Q: The target is the bacterial enzyme 6-carboxy-5,6,7,8-tetrahydropterin synthase.

Target sequence: MHVTRRVTVERNRLRFAAAHMATFGGGCEPLHGHNYDVIIELEGELTEDRWVWDFGAIKRAARAITEELDHKFLLQRNSKHLAMEESETSWTVSFGERTYVFPHSNVLPLPLENTTAECISEWFAGQLLEALQAQGATHLRKLTVGIEEMPGQTGWYTLDL

Starting minibinder sequence: GNFFSVEKDKVYLAEEDSELEFVSVEEDENTYTVEATYDGKIYIVVVFDKDDKYYFVYAELILKNSNQ

This is the structural model for those sequences.
């Protein structure tokens, strides 16, 4: 039986502002934005330094990810509902009678089927795990990311490791 | 290089310093969405207010089957 500990990082300038158009209920939201707050929980055995991982290192890795998301239109590249086309200068995204033409630099395409909070949390968790493992955090048993798109509305994703 | 310049509740053409007509919809305290028209085109501008600085993304909105 392994004894593990948990650490949580949240509300520590772990935020990003982004625009999106999620799809559900046979429709597509109008283009709009949120300020997203990120919540991180790690679980694992203690290292030599008697922590699960360094809070500063966790925050730095997470901030790098939030900086990639910040001030972007988040595009679910694998959508089954949006039509999309990339050019050198723009992304064209369509649903029904609406077509949006974005400057190319405004768009961050994500390998997701949708941009719900749960889906964005899934992508974030994958990026964070990769960064933490590159730092040497190979002992983790669980990594959880929550993304709060507005107060009281958080989408979660958990990786069991 | 931005096509638009943004202040609180106002969107301008950056090169002309011309205020555009728009409707603001606040999603939370520090983000809002603006519809603007210029030269017969519709633009949607999503504005972010972060630490007393304004950032944005935008798209031209084209409506299918609209009368031209």
């Amino acid at each position: 039986m392994h004894v593990t500990r948990r650490v949580t990082v949240e509300r520590n300038r772990l935020r990003f502002a982004a625009a999106h158009m999620a799809t559900f209920g046979g429709g597509c939201e109008p283009l709009h934005g949120h300020n997203y707050d990120v919540i991180i929980e790690l679980e694992g055995e203690l290292t030599e330094d008697r922590w699960v991982w360094d809070f500063g290192a966790i925050k730095r890795a997470a901030r790098a990810i939030t900086e990639e998301l910040d001030h972007k239109f988040l595009l679910q590249r694998n959508s089954k509902h949006l039509a999309m086309e990339e050019s050198e200068t723009s992304w064209t995204v369509s649903f029904g009678e609406r077509t949006y033409v974005f400057p190319h630099s405004n768009v961050l395409p994500l390998p997701l089927e949708n941009t719900t909070a749960e889906c964005i949390s899934e992508w974030f968790a994958g990026q964070l795990l990769e960064a933490l493992q590159a730092q040497g955090a190979t002992h983790l048993r669980k990594l959880t990311v929550g993304i709060e798109e507005m107060p009281g509305q958080t989408g979660w994703y958990t990786l069991d490791l | 290089g931005n096509f638009f310049s943004v202040e609180k509740d106002k969107v301008y053409l950056a090169e002309e310093d011309s205020e555009l007509e728009f409707v603001s919809v606040e999603e939370d305290e520090n983000t809002y969405t603006v519809e603007a028209t210029y030269d017969g085109k519709i633009y949607i501008v999503v504005v972010f207010d972060k630490d007393d600085k304004y950032y944005f993304v935008y798209a031209e909105l084209i409506l299918k089957n609209s009368n031209q």

A: Every structure and outcome here comes from a computational prediction, and none has been confirmed by experiment.

Q: What does E27Q+N30D do to the binder?

A: The pair is predicted to be neutral, so the starting design stays. In the third strand, E27 lies against target H32 and G33, whereas Q27 finds no lasting partner. In the nearby loop, N30 only grazes target N35, but D30 hydrogen-bonds to it and forms a salt bridge with target R15. Binder F48 also trades target H71 for G33 and H34, and the backbone of binder D49 bonds to N35. Gains and losses may simply cancel.

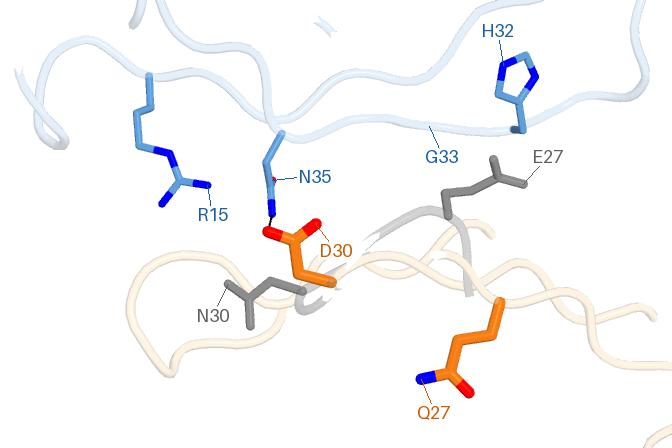
E27Q and N30D near target R15, H32, G33 and N35, with old side chains gray, new ones orange and target residues blue. In every panel, a dashed line is a polar contact in that particular model; some don't hold up in repeat predictions, and the text doesn't count them.

Q: How about V23I+Y38D?

A: This design is predicted to bind far worse. Neither position, in the third and fourth strands, holds a contact with the target before or after, so the interface offers no explanation. Replacing a large aromatic ring with a charged aspartate could unsettle the binder's own sheet, though V23I cannot be cleared.

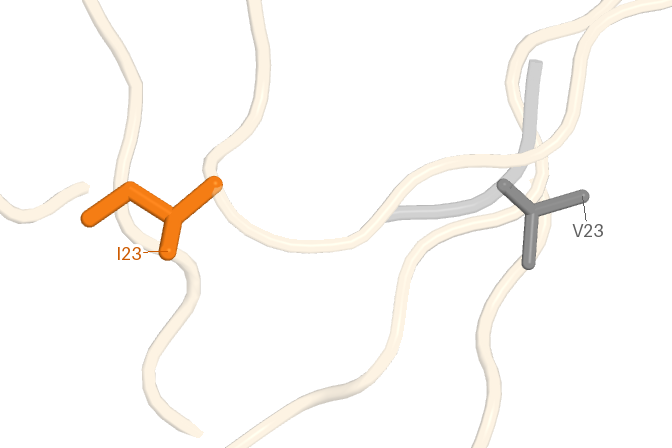
V23I, with the old binder laid onto the new pose and no target residue close enough to draw.

Q: And Y55V+E60D, both in the sixth strand?

A: It is inferior to the starting design by the score. Valine still meets target H71, as the tyrosine does, and D60 keeps the backbone hydrogen bond to target V101. Binder F48 slips from H71 toward G33, but a similar shift accompanies the neutral first design. Aspartate suits strands less well than glutamate, which is one possible cause.

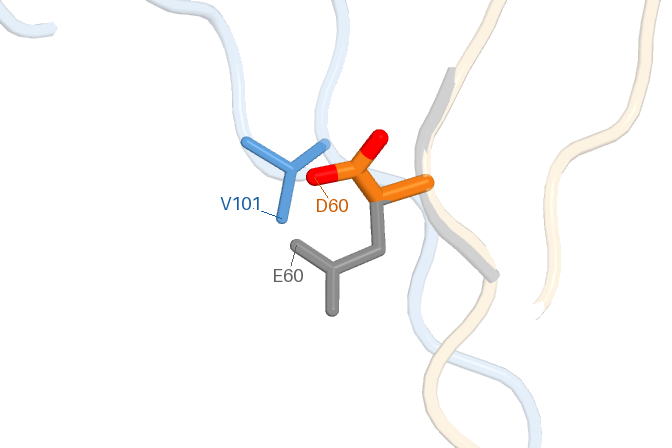
E60D beside target V101.

Q: What happens with N30D alone?

A: The substitution is predicted to be neutral. Like the asparagine, D30 merely brushes target N35, and the salt bridge to target R15 does not reappear. That bridge seems to be an unreliable feature of this loop.

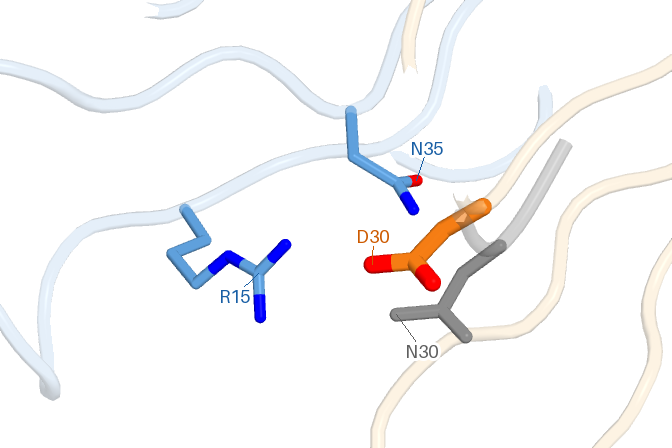
N30D near target R15 and N35.

Q: What comes of I44M+F48L?

A: Together they are predicted to be strongly deleterious. Both sit in the fifth strand, where I44 rests on target L31 and F48 covers target A17, A18, A19 and H71. The variant cannot be placed reliably on the target, so its contacts are unknown. A branched isoleucine and a broad ring may fit these surfaces better than flexible methionine and smaller leucine, but their effects cannot be separated.

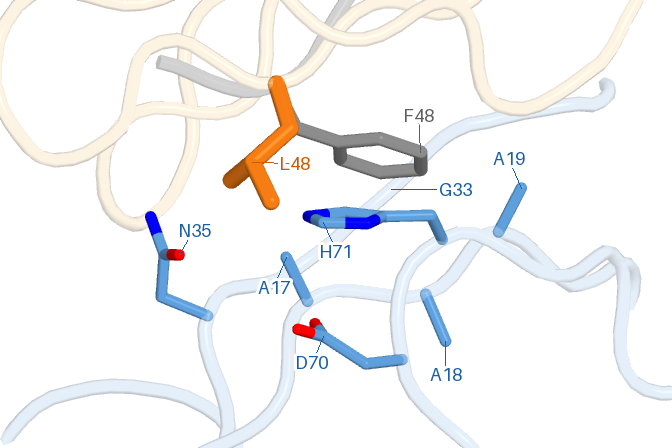
F48L, laid onto the earlier design's pose, near target A17, A18, A19 and H71.

Q: How does E60D+L61Y fare?

A: It is predicted to bind much worse. D60 retains the backbone bond to target V101, and Y61 lies against target R98 and Y100 just as leucine does. Binder F48 again moves from target H71 to G33. These contacts hardly account for so large a drop. E60D now appears in two poorer designs, though never alone, and the bulkier tyrosine may also fit awkwardly where the binder's strand pairs with the target's.

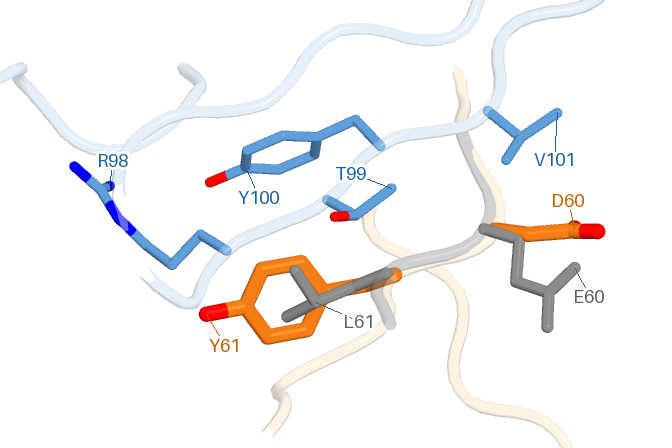
E60D and L61Y along target R98, T99, Y100 and V101.

Q: What about Y55A?

A: The score is essentially unchanged. Even alanine reaches target H71, and the only loss is the contact between binder F48 and target A19. The ring at position 55 therefore looks dispensable. That adds suspicion to E60D in the Y55V+E60D design, although valine need not behave like alanine.

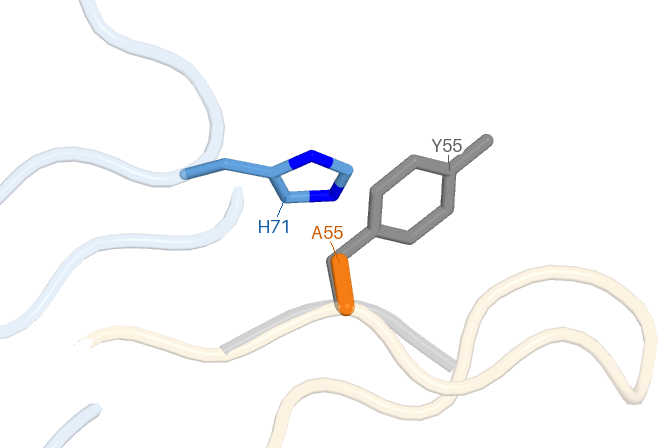
Y55A next to target H71.

Q: What is the effect of V46P, in the fifth strand?

A: It is predicted to be neutral. Proline touches the same target residues as valine, A19, L31 and H32, while binder F48 adds target G33. Proline often disrupts strands because it lacks a backbone NH, but here its compact nonpolar ring appears to fill valine's place adequately.

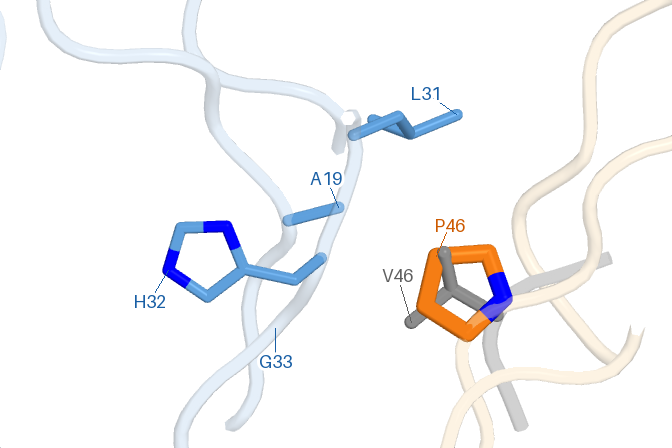
V46P among target A19, L31, H32 and G33.

Q: And V46A+Y58L?

A: This pair is far inferior by the score. A46 keeps target H32 but no longer reaches A19 or L31. In the sixth strand, Y58 leans on target P103 and hydrogen-bonds through its backbone to target N106, whereas L58 only skims that stretch, and binder V57 loses N106 too. Binder F48 shifts from target H71 to G33 and H34, and binder T33 gains a bond to the target L31 backbone. Both smaller side chains give up packing, so either could be responsible.

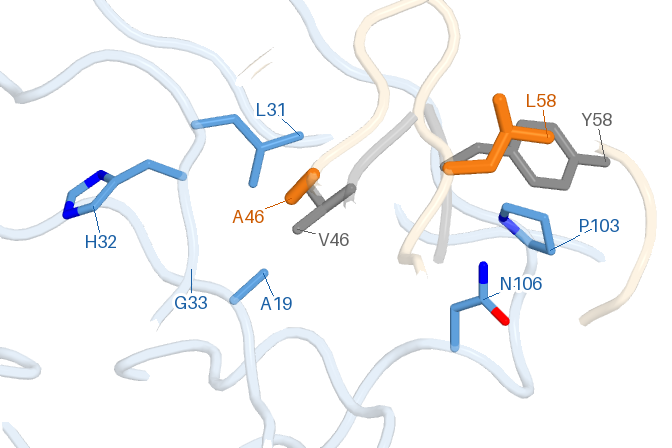
V46A and Y58L with target A19, L31, H32, G33, P103 and N106.

Q: Where does F22T+V57L land?

A: It is predicted to bind better and becomes the best design so far, with both substitutions carried forward. Position 22, in the third strand, stays clear of the target either way. In the sixth strand, V57 contacts target K72 and N106, and the longer leucine keeps those while reaching target A19 and F73. Fuller nonpolar packing is a plausible reason for the gain, although F22T may contribute through the fold.

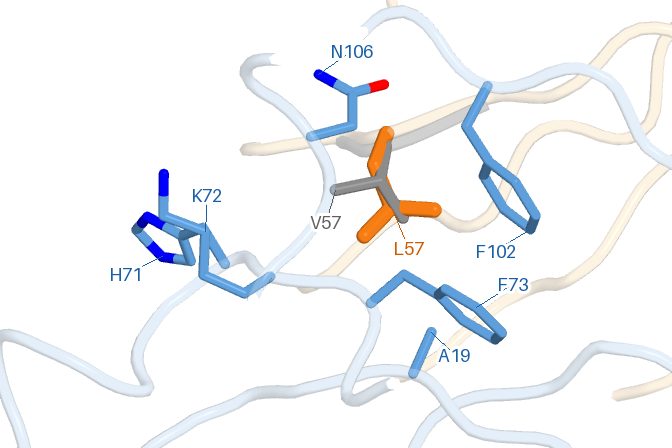
V57L with target A19, K72, F73 and N106 around it.

Q: What does D28N do on that background?

A: It is predicted to be deleterious. In the best design so far, D28 of the third strand hydrogen-bonds to target H34, having bonded to N35 at the start. N28 bonds to the backbone of target G33 instead. The two side chains are nearly the same size, so the negative charge may be what suits this spot beside a histidine.

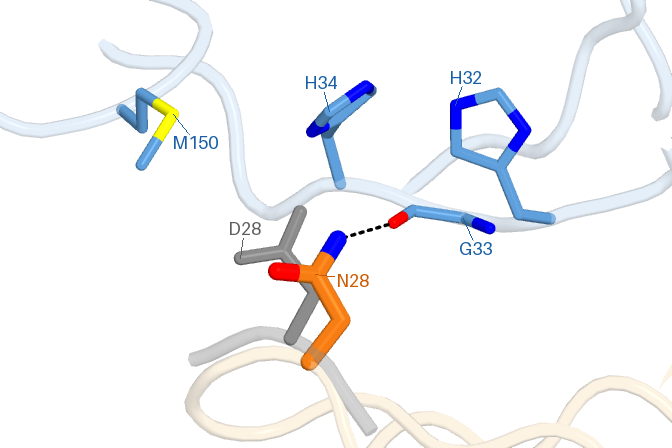
D28N near target H32, G33, H34 and M150.

Q: How does L57F+I62Q compare?

A: The design is predicted to bind worse than the best so far. F57 keeps leucine's partners and adds target H71, while binder F48 leaves H71 for G33. Further along the strand, Q62 preserves the backbone bond to target T99. The new ring may crowd F48, or glutamine may support the strand less well than isoleucine. An extra contact does not guarantee an improvement.

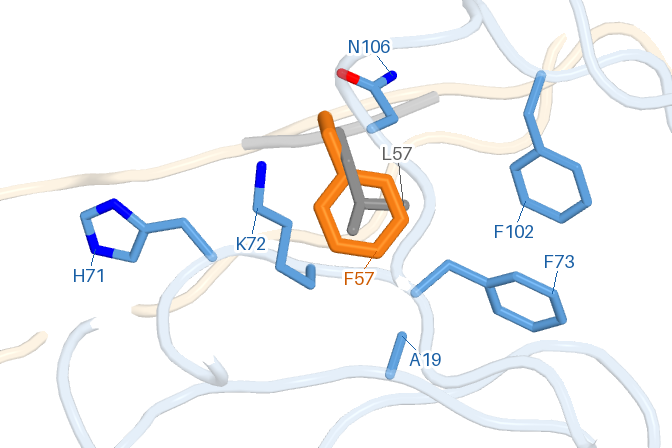
L57F among target A19, H71, K72, F73 and N106.

Q: What about I44K?

A: By the score it is far inferior. The isoleucine sits against target L31, and with lysine the prediction no longer settles on a trustworthy complex. A charge is probably costly on this nonpolar patch. Since the design containing I44M also loses its placement, isoleucine's branched shape may matter as well.

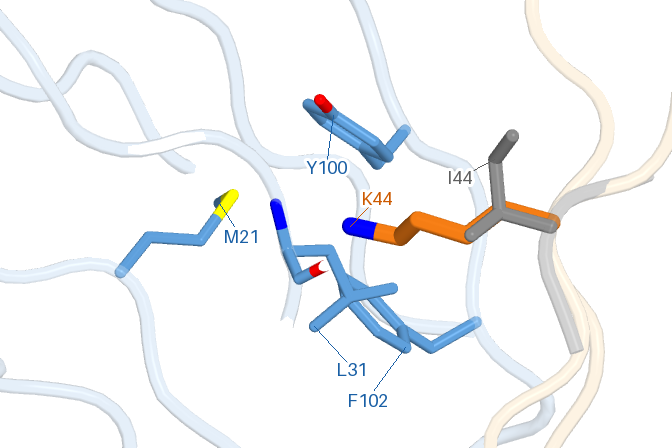
I44K, laid onto the earlier design's pose, near target M21, L31, Y100 and F102.

Q: And Y58R?

A: Arginine here is predicted to be highly deleterious. The tyrosine's packing against target P103 and its backbone bond to target N106 give way to glancing contacts. Binder E29 loses its backbone bond to target N35 while binder D49 gains one, and F48 slides from target H71 to G33 and H34. Aromatic rings stack well on proline, and the loose contact of both arginine and leucine suggests that the ring helps seat this strand.

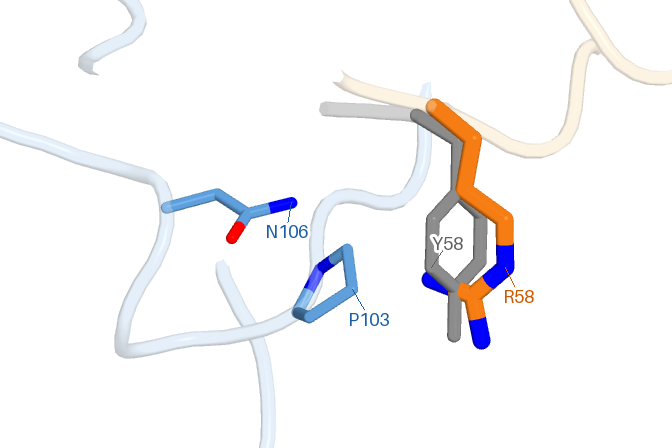
Y58R beside target P103 and N106.

Q: What does S5K do?

A: It is predicted to be beneficial, and it joins F22T and V57L in the best design so far. Neither serine nor lysine at this first-strand position has a persistent contact with the target, so the contacts leave the gain unexplained. Lysine might help the binder's own sheet or offset some of its negative charge.

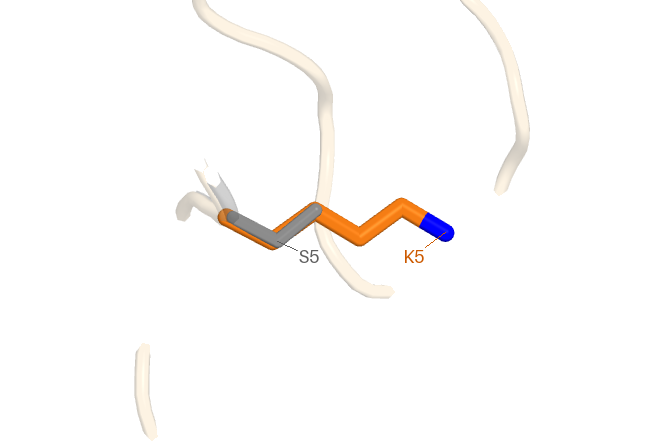
S5K, with no target residue close enough to draw.

Q: How does L57D+E60L turn out?

A: It is predicted to bind far worse. L57 nestles among target A19, K72, F73 and N106, and E60 pairs its backbone with target V101, but the variant has no dependable position on the target. A short, charged aspartate would be a poor match for A19 and F73, even with K72 nearby. E60L may share the blame.

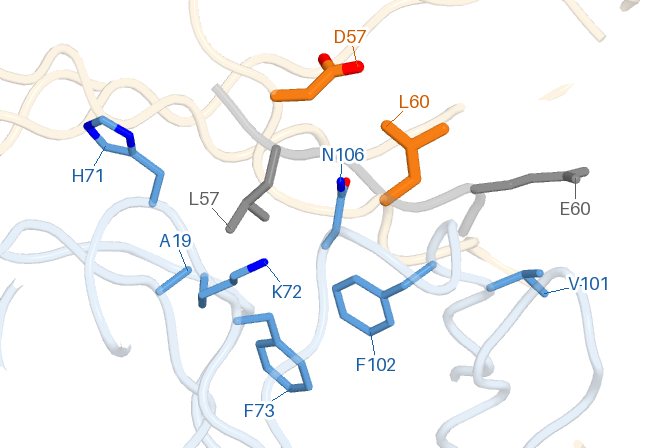
L57D and E60L, laid onto the earlier design's pose, near target A19, K72, F73, V101 and N106.

Q: Which design is best overall?

A: The one carrying S5K+F22T+V57L, which is predicted to bind far better than the start and has a confidently modelled interface.

Its sequence is: GNFFKVEKDKVYLAEEDSELETVSVEEDENTYTVEATYDGKIYIVVVFDKDDKYYFLYAELILKNSNQ

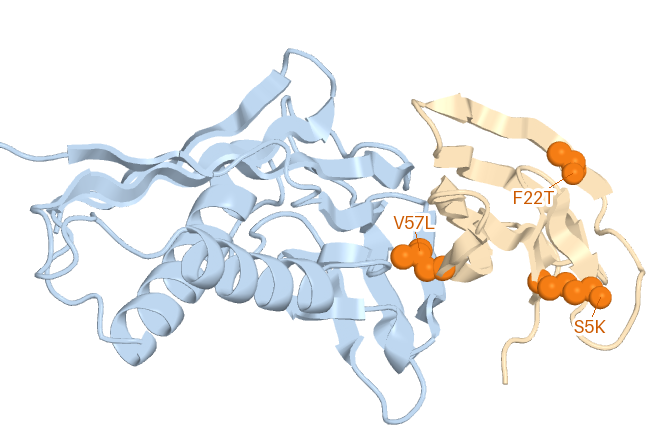
The whole final complex, with the target pale blue, the binder pale orange and side chains that differ from the start as orange spheres.

Q: What does this target want from a binder?

A: The predictions favor a strand that pairs with the target's edge, through backbone bonds from binder E60, I62 and K64 to target V101, T99 and E97. Alongside, binder A59, L61 and L63 cover target R98, Y100 and F102. Position 58 appears to need an aromatic ring against target P103, and position 57 does best with a medium-sized nonpolar residue, leucine, reaching target A19 and F73.

On the neighboring strand, they favor isoleucine at 44 against target L31 and a compact nonpolar valine or proline at 46. The best design also keeps F48 over target A17, A18 and H71, and a salt bridge from K50 to target D70. Binder position 28 prefers aspartate to asparagine, while 30 and 55 tolerate some change.

The predictions argue against lysine at 44 and arginine at 58. With less certainty, since these come in pairs, they also disfavor smaller side chains at 46 and 48, aspartate at 57 or 60, and bulkier rings at 57 or 61. Positions away from the target deserve care too, because substitutions there can move predicted binding in either direction.